# Reshaping a nanobody against a glutathione S-transferase domain

An arginine near the end of a helix, flanked by a lysine and a phenylalanine, offers a binder a positive charge, hydrogen bonds and a long side chain to rest against. It belongs to our target, a glutathione S-transferase domain-containing protein from Pseudomonadota.

Target sequence: MTIRFYDLVGTDQRRMSPYGWRVRMALAHKGLDSEWVPVRFTDKEIIGFSGQKLVPVLVDGDTTIHDSWAIVNHLETAYPDRPSIFGDSGGKALAEFVMHWTNTQVHPHLIKLILGDVFRIVLPEDQSYFRESREKRFGMTLEAFTDQSPERLAAFRAALEPMRLCLASRPYLAGAAPSYADYALFGSLQWARCGSPLKLLDPSDPLYGWRQRLLESFDGMPGKAVGFAA

Starting nanobody: QVQLQESGGGLVQPGGSLRLSCAASGSTYPLFAMGWYRQVPGKERELVATILIDGTAAFADSARGRFTISRGNAKNTVYLQMNNLKPEDTAVYYCWSDRDGIFSPETWGQGTQVTVSS

Here is the predicted structure of the unmutated complex.
Amino acid sequence: MTIRFYDLVGTDQRRMSPYGWRVRMALAHKGLDSEWVPVRFTDKEIIGFSGQKLVPVLVDGDTTIHDSWAIVNHLETAYPDRPSIFGDSGGKALAEFVMHWTNTQVHPHLIKLILGDVFRIVLPEDQSYFRESREKRFGMTLEAFTDQSPERLAAFRAALEPMRLCLASRPYLAGAAPSYADYALFGSLQWARCGSPLKLLDPSDPLYGWRQRLLESFDGMPGKAVGFAA
Amino acid sequence: QVQLQESGGGLVQPGGSLRLSCAASGSTYPLFAMGWYRQVPGKERELVATILIDGTAAFADSARGRFTISRGNAKNTVYLQMNNLKPEDTAVYYCWSDRDGIFSPETWGQGTQVTVSS
Repeated sequence: MTIRFYDLVGTDQRRMSPYGWRVRMALAHKGLDSEWVPVRFTDKEIIGFSGQKLVPVLVDGDTTIHDSWAIVNHLETAYPDRPSIFGDSGGKALAEFVMHWTNTQVHPHLIKLILGDVFRIVLPEDQSYFRESREKRFGMTLEAFTDQSPERLAAFRAALEPMRLCLASRPYLAGAAPSYADYALFGSLQWARCGSPLKLLDPSDPLYGWRQRLLESFDGMPGKAVGFAA
Repeated sequence: QVQLQESGGGLVQPGGSLRLSCAASGSTYPLFAMGWYRQVPGKERELVATILIDGTAAFADSARGRFTISRGNAKNTVYLQMNNLKPEDTAVYYCWSDRDGIFSPETWGQGTQVTVSS
């Protein structure tokens, strides 16, 4: 009956995954109740039933789905009587493009900006694992990897220009109402808000206002999540 | 599923050079990080060099100044140019990748033997 949603947890019950936030926004968009099942970095056995170790994982009745894109496509097809996550004709293609653009063009900047801050909100019992695994992967300390210089921040903000230009003339990427195209980028910014005090967006940026509208959506669900002031 | 295939290993004299290559398949977009680890029998794999999608590179102390790393993002290829090779560089060299830099599992190649001996 109740959808179960397995996703990472940090200190103070922080939701610390950009992909998890994409799914949370999609669930809210569909008006679907779900039970969050917190997953620790060092206790991935809780999702062993999924046959793999990545979150998010969603269980909907007898169906188990992993991968955020697969999950949101499941929600769209299984609940056609609920508002479309993708909106109008062409919205799924737009959302898919924004998802790939975010993952390949935005995340590299974002990760370098905030990974050190994210470490600080990892559960104490997971911190040694987090530090050791990331430092081995990247060949440097978390402190050396994290770069909050004005140059890196400017590069991140410049990478958002295509989205910024689209939003100059409309409140959401696909028009008057939000869709998964918005959630694809918003999930990453929400991860950052939950994990880092760094001010990623200037208040005069149209993206700042767009993010504020999404933080206030769904009875303020995203804005109420434990995190830092935007 | 990302799969990694190494090439370019072999036998070389001390002071010589080798260029290792690795090609990734199974990804439709650039991998966040790629690199090389090596393993001497009886020891853990150790980092040699990594390179991120934006070209940022890091090297182990033993490789710094002698090795260079480069990548082709369009084809997800990574190259390790090893110069002034020493007997202590003898190891199995593994290509390595990290898909998204956030939470994805790392992927490893099968390894290629590099032997530095006169």

That arginine is the target's Arg137. The nanobody's 118 residues, including its binding loops CDR1 to CDR3, are numbered sequentially rather than by an antibody scheme. Every structure and outcome here is computed, with no experimental confirmation. Each variant makes one replacement in the current lead, the best design so far.

## Phenylalanine in place of Glu106

Problem: Is predicted binding gained or reduced with phenylalanine in place of Glu106?

Solution: Neither; it's about the same. This CDR3 glutamate only grazes the target's Arg137, while the ring lies against both Lys136 and Arg137. The added packing may simply offset the loss of a negative charge near two positive ones. The starting design remains the current lead.

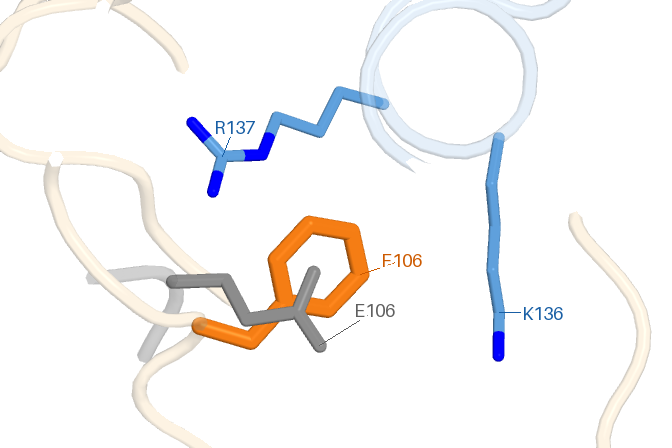
Phenylalanine (orange) in place of Glu106 (gray), with the target's Lys136 and Arg137 in blue. Throughout, dashed lines are the polar contacts of just the one model drawn; some don't hold up in repeat predictions, and the text doesn't count them.

## Tryptophan in place of Phe103

Problem: Suppose tryptophan stands in place of Phe103. Does the nanobody become a poorer binder?

Solution: No, it is predicted to be about as good as before. In CDR3, phenylalanine touches the target's Leu8, Met16, Ser17 and Phe41. Tryptophan trades Met16 for Trp191, so this largely nonpolar patch seems to accept a bigger ring without rewarding it. The replacement is not kept.

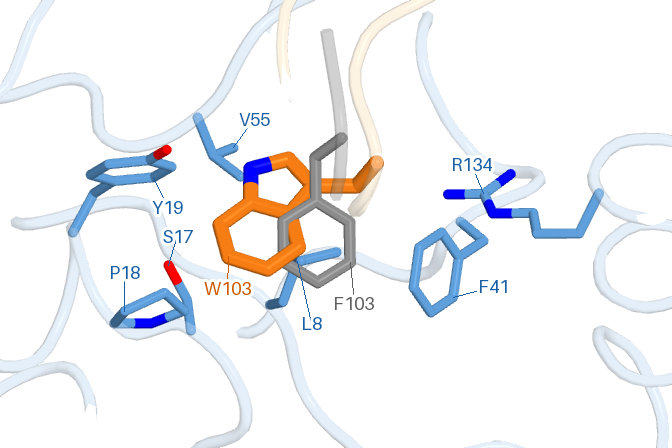
Tryptophan in place of Phe103, with target residues including Leu8, Ser17 and Phe41.

## Phenylalanine in place of Tyr29

Problem: Can you tell whether phenylalanine in place of Tyr29 damages the interface?

Solution: Binding is expected to hold. Either ring at this CDR1 position rests on the target's His100, suggesting that the hydroxyl adds little in this design. The current lead keeps its tyrosine.

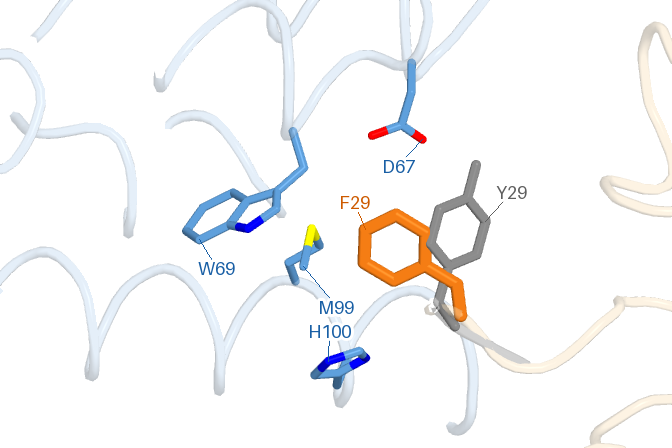
Phenylalanine in place of Tyr29, the old binder overlaid on the new pose, with the target's Asp67, Trp69, Met99 and His100.

## Glycine in place of Ser104

Problem: True or false: glycine in place of Ser104 strengthens predicted binding.

Solution: False; it is essentially unchanged. This CDR3 serine only brushes the target's Leu54 and Arg137, and glycine makes no lasting contact, so there is apparently little to lose here. Serine stays.

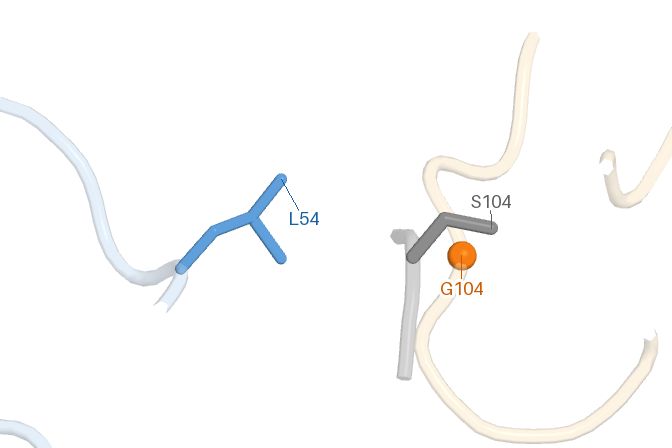
Glycine in place of Ser104, with the target's Leu54.

## Isoleucine in place of Phe103

Problem: Is predicted binding gained or reduced with isoleucine in place of Phe103?

Solution: Gained. Isoleucine keeps the target's Leu8 and Phe41, gives up Met16 and Ser17, and reaches Val55. Elsewhere, the target's Lys136 gains a salt bridge from the binder's Glu106 and packing from its Trp108. A compact, branched side chain may let CDR3 settle better than either aromatic does. This variant becomes the current lead.

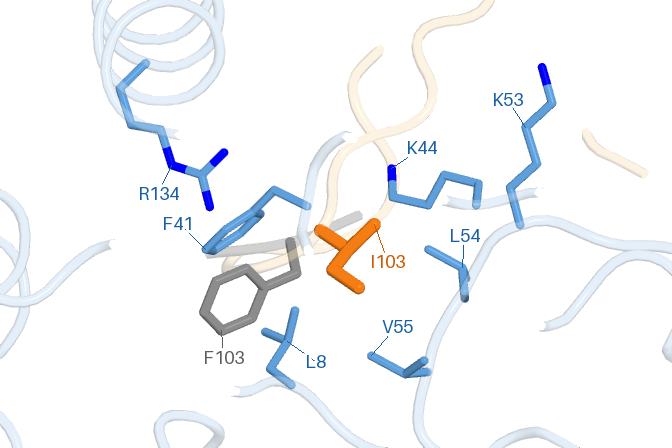
Isoleucine in place of Phe103, with target residues including Leu8, Phe41 and Val55.

## Asparagine in place of Asp54

Problem: Suppose asparagine stands in place of Asp54. Does the nanobody become a poorer binder?

Solution: Yes, the prediction is a poorer one. Both side chains at this CDR2 position touch the target's Pro108, but neutral asparagine loses the salt bridge to Lys112. The binder's Leu52 also leaves the target's Phe138 and Phe145. With shape nearly preserved, the missing charge is the likely cause. Aspartate stays.

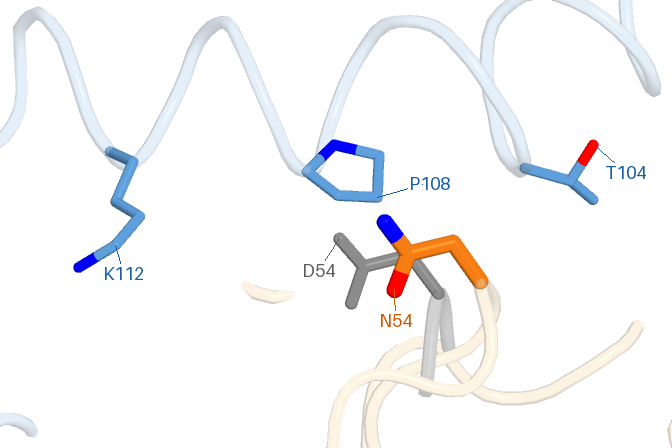
Asparagine in place of Asp54, with the target's Thr104, Pro108 and Lys112.

## Glycine in place of Ser104, alongside Ile103

Problem: Can you tell whether glycine in place of Ser104 damages the interface when the binder carries Ile103?

Solution: Binding is expected to suffer. In the current lead, serine donates or accepts a hydrogen bond with the target's Arg137, whereas glycine merely skims Leu54. The same replacement probably costs more now because there is a bond to lose. It is discarded.

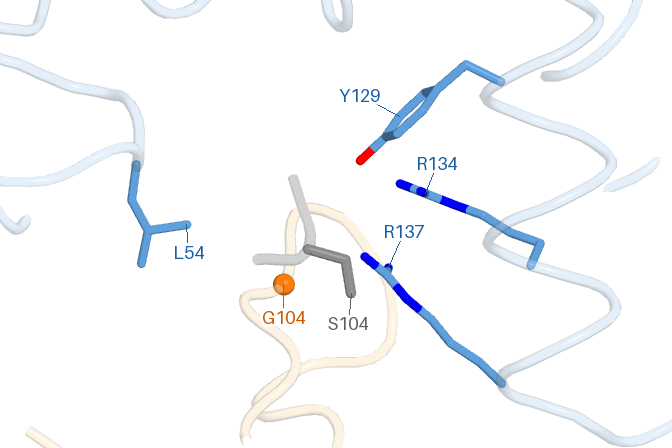
Glycine in place of Ser104, with the target's Leu54, Tyr129, Arg134 and Arg137.

## Leucine in place of Ala58

Problem: True or false: leucine in place of Ala58 strengthens predicted binding.

Solution: True, it improves. This CDR2 alanine sits against the target's Gly139, while leucine reaches Phe138, a plausible partner for a longer nonpolar side chain. The binder's Tyr37 also gains a hydrogen bond to the backbone of target Arg137, and its Arg99 a salt bridge to target Asp67, although the bridge from binder Glu106 to target Lys136 goes. This variant, which also carries Ile103, becomes the current lead.

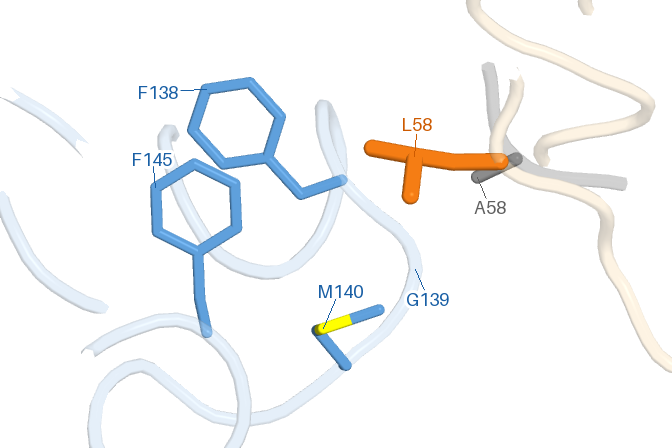
Leucine in place of Ala58, with the target's Phe138, Gly139, Met140 and Phe145.

## Aspartate in place of Leu52

Problem: Is predicted binding gained or reduced with aspartate in place of Leu52?

Solution: Greatly reduced. Leucine in CDR2 lies against the target's Phe138, and aspartate instead forms a salt bridge with Arg137. Meanwhile, the binder's Asp54 and Thr56 lose their bonds to the target's Lys112. The new charge pair apparently cannot repay the lost packing and disturbed neighbors. Leucine stays.

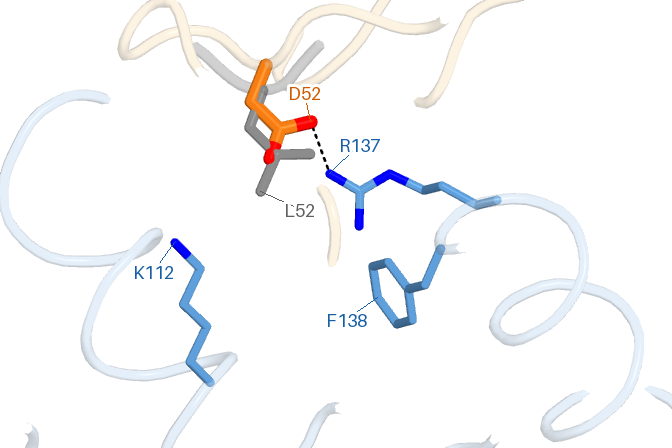
Aspartate in place of Leu52, with the target's Lys112, Arg137 and Phe138.

## Phenylalanine in place of Ile102

Problem: Suppose phenylalanine stands in place of Ile102. Does the nanobody become a poorer binder?

Solution: Yes, modelled binding weakens. This CDR3 isoleucine nestles among the target's Pro18, His107, Ile111 and Trp191. Phenylalanine keeps the backbone hydrogen bond to target Arg134 but leaves His107 and Ile111, reaching Leu8, Met16, Phe41, Val118 and Phe130. The ring may crowd the binder's Ile103, which loses contact with target Tyr19. Touching more residues need not mean fitting better, and isoleucine stays.

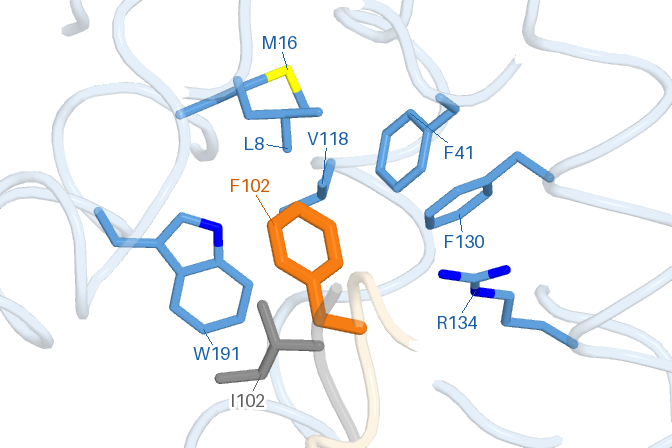
Phenylalanine in place of Ile102, with target residues including Leu8, Phe41, Phe130 and Trp191.

## Glycine in place of Leu58

Problem: Can you tell whether glycine in place of Leu58 damages the interface?

Solution: Binding is predicted to suffer. Leucine's packing against the target's Phe138 gives way to glancing contact with Phe138, Gly139 and Met140. The binder's Tyr29 and Tyr37 also lose hydrogen bonds, suggesting that leucine helps seat the wider interface. The current lead is unchanged.

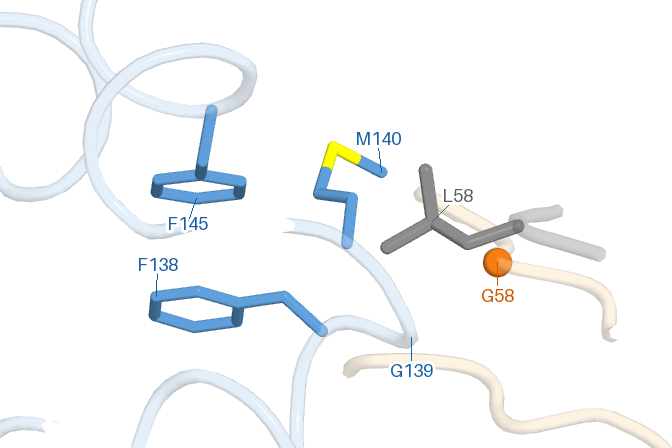
Glycine in place of Leu58, with the target's Phe138, Gly139, Met140 and Phe145.

## Leucine in place of Tyr29

Problem: True or false: leucine in place of Tyr29 strengthens predicted binding.

Solution: False; it gets much weaker. In the current lead, tyrosine both rests on the target's His100 and hydrogen-bonds to its Asp67. Leucine keeps only the His100 contact, and the binder's Arg99 loses its bridge to Asp67 too. Phenylalanine was tolerated in a design lacking those bonds, so the cost could reflect the hydroxyl, the ring or both. Tyrosine stays.

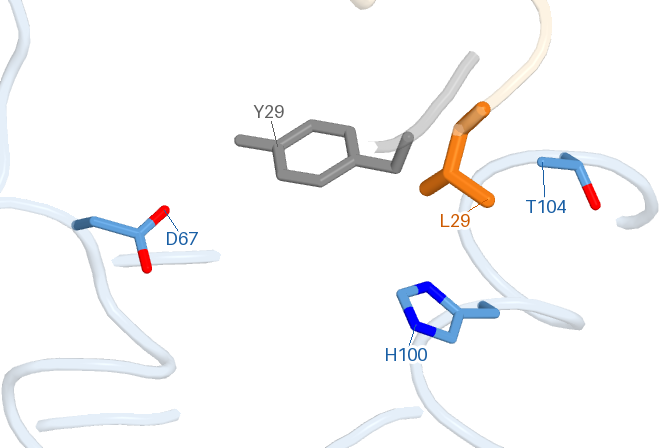
Leucine in place of Tyr29, with the target's Asp67, His100 and Thr104.

## Tryptophan in place of Asp54

Problem: Is predicted binding gained or reduced with tryptophan in place of Asp54?

Solution: Sharply reduced. Aspartate touches the target's Pro108 and pairs with its Lys112. The tryptophan variant cannot be placed reliably on the target, so its contacts offer no explanation. Lost charge, as with asparagine, plus added bulk is a reasonable guess. The replacement is dropped.

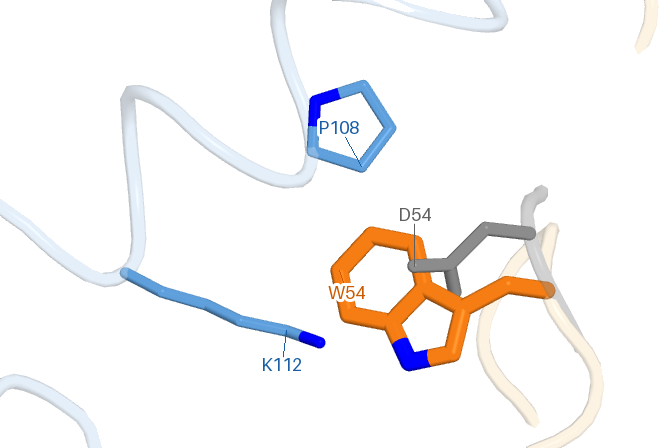
Tryptophan in place of Asp54, with the target's Pro108 and Lys112.

## Asparagine in place of Leu58

Problem: Suppose asparagine stands in place of Leu58. Does the nanobody become a poorer binder?

Solution: Yes, computed binding falls. Asparagine leaves the target's Phe138 to touch Met140 and hydrogen-bond to the Gly139 backbone. The nanobody shifts, and its Tyr37 and Thr50 lose their hydrogen bonds to the backbone of target Arg137. As with alanine and glycine, the missing ingredient seems to be nonpolar packing against Phe138. Leucine stays.

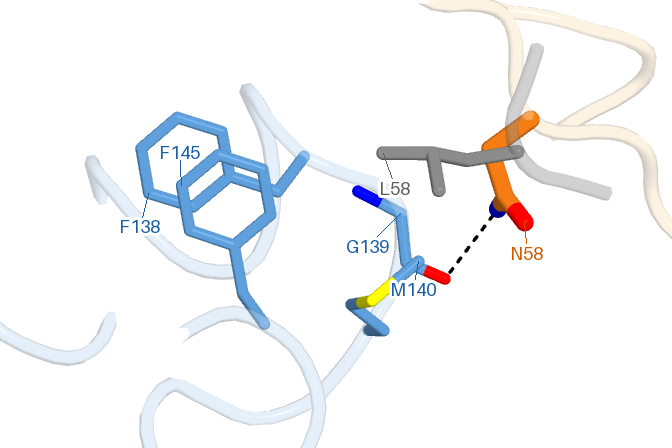
Asparagine in place of Leu58, with the target's Phe138, Gly139, Met140 and Phe145.

## Isoleucine in place of Phe103 with leucine in place of Ala58

The best design overall carries these two replacements. It is predicted to bind far better than the starting nanobody, with moderate confidence in the modelled interface.

Final sequence: QVQLQESGGGLVQPGGSLRLSCAASGSTYPLFAMGWYRQVPGKERELVATILIDGTALFADSARGRFTISRGNAKNTVYLQMNNLKPEDTAVYYCWSDRDGIISPETWGQGTQVTVSS

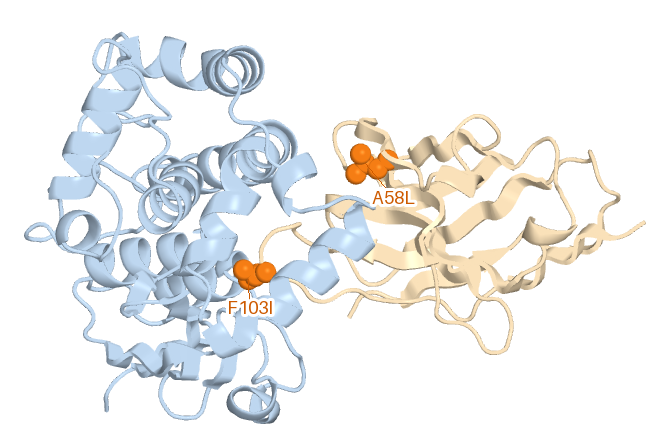
The final complex, with the target pale blue, the binder pale orange and its changed side chains, Leu58 and Ile103, as orange spheres.

## What this target wants

The predictions favor medium-sized aliphatic side chains on two nonpolar patches. In CDR3, the binder's Ile102 meets the target's Pro18, Ile111 and Trp191, while its Ile103 meets Leu8, Phe41 and Val55. In CDR2, Leu52 and Leu58 share the target's Phe138.

Around these, they favor specific polar partners: a negative charge at binder position 54 for target Lys112, tyrosine at 29 for target Asp67 and His100, and serine at 104 for target Arg137.

They argue against an aromatic ring at binder position 102, a negative charge at 52, tiny or polar side chains at 58, and neutral or bulky ones at 54. Leucine at 29 is also best avoided, as is glycine at 104 once Ile103 is present.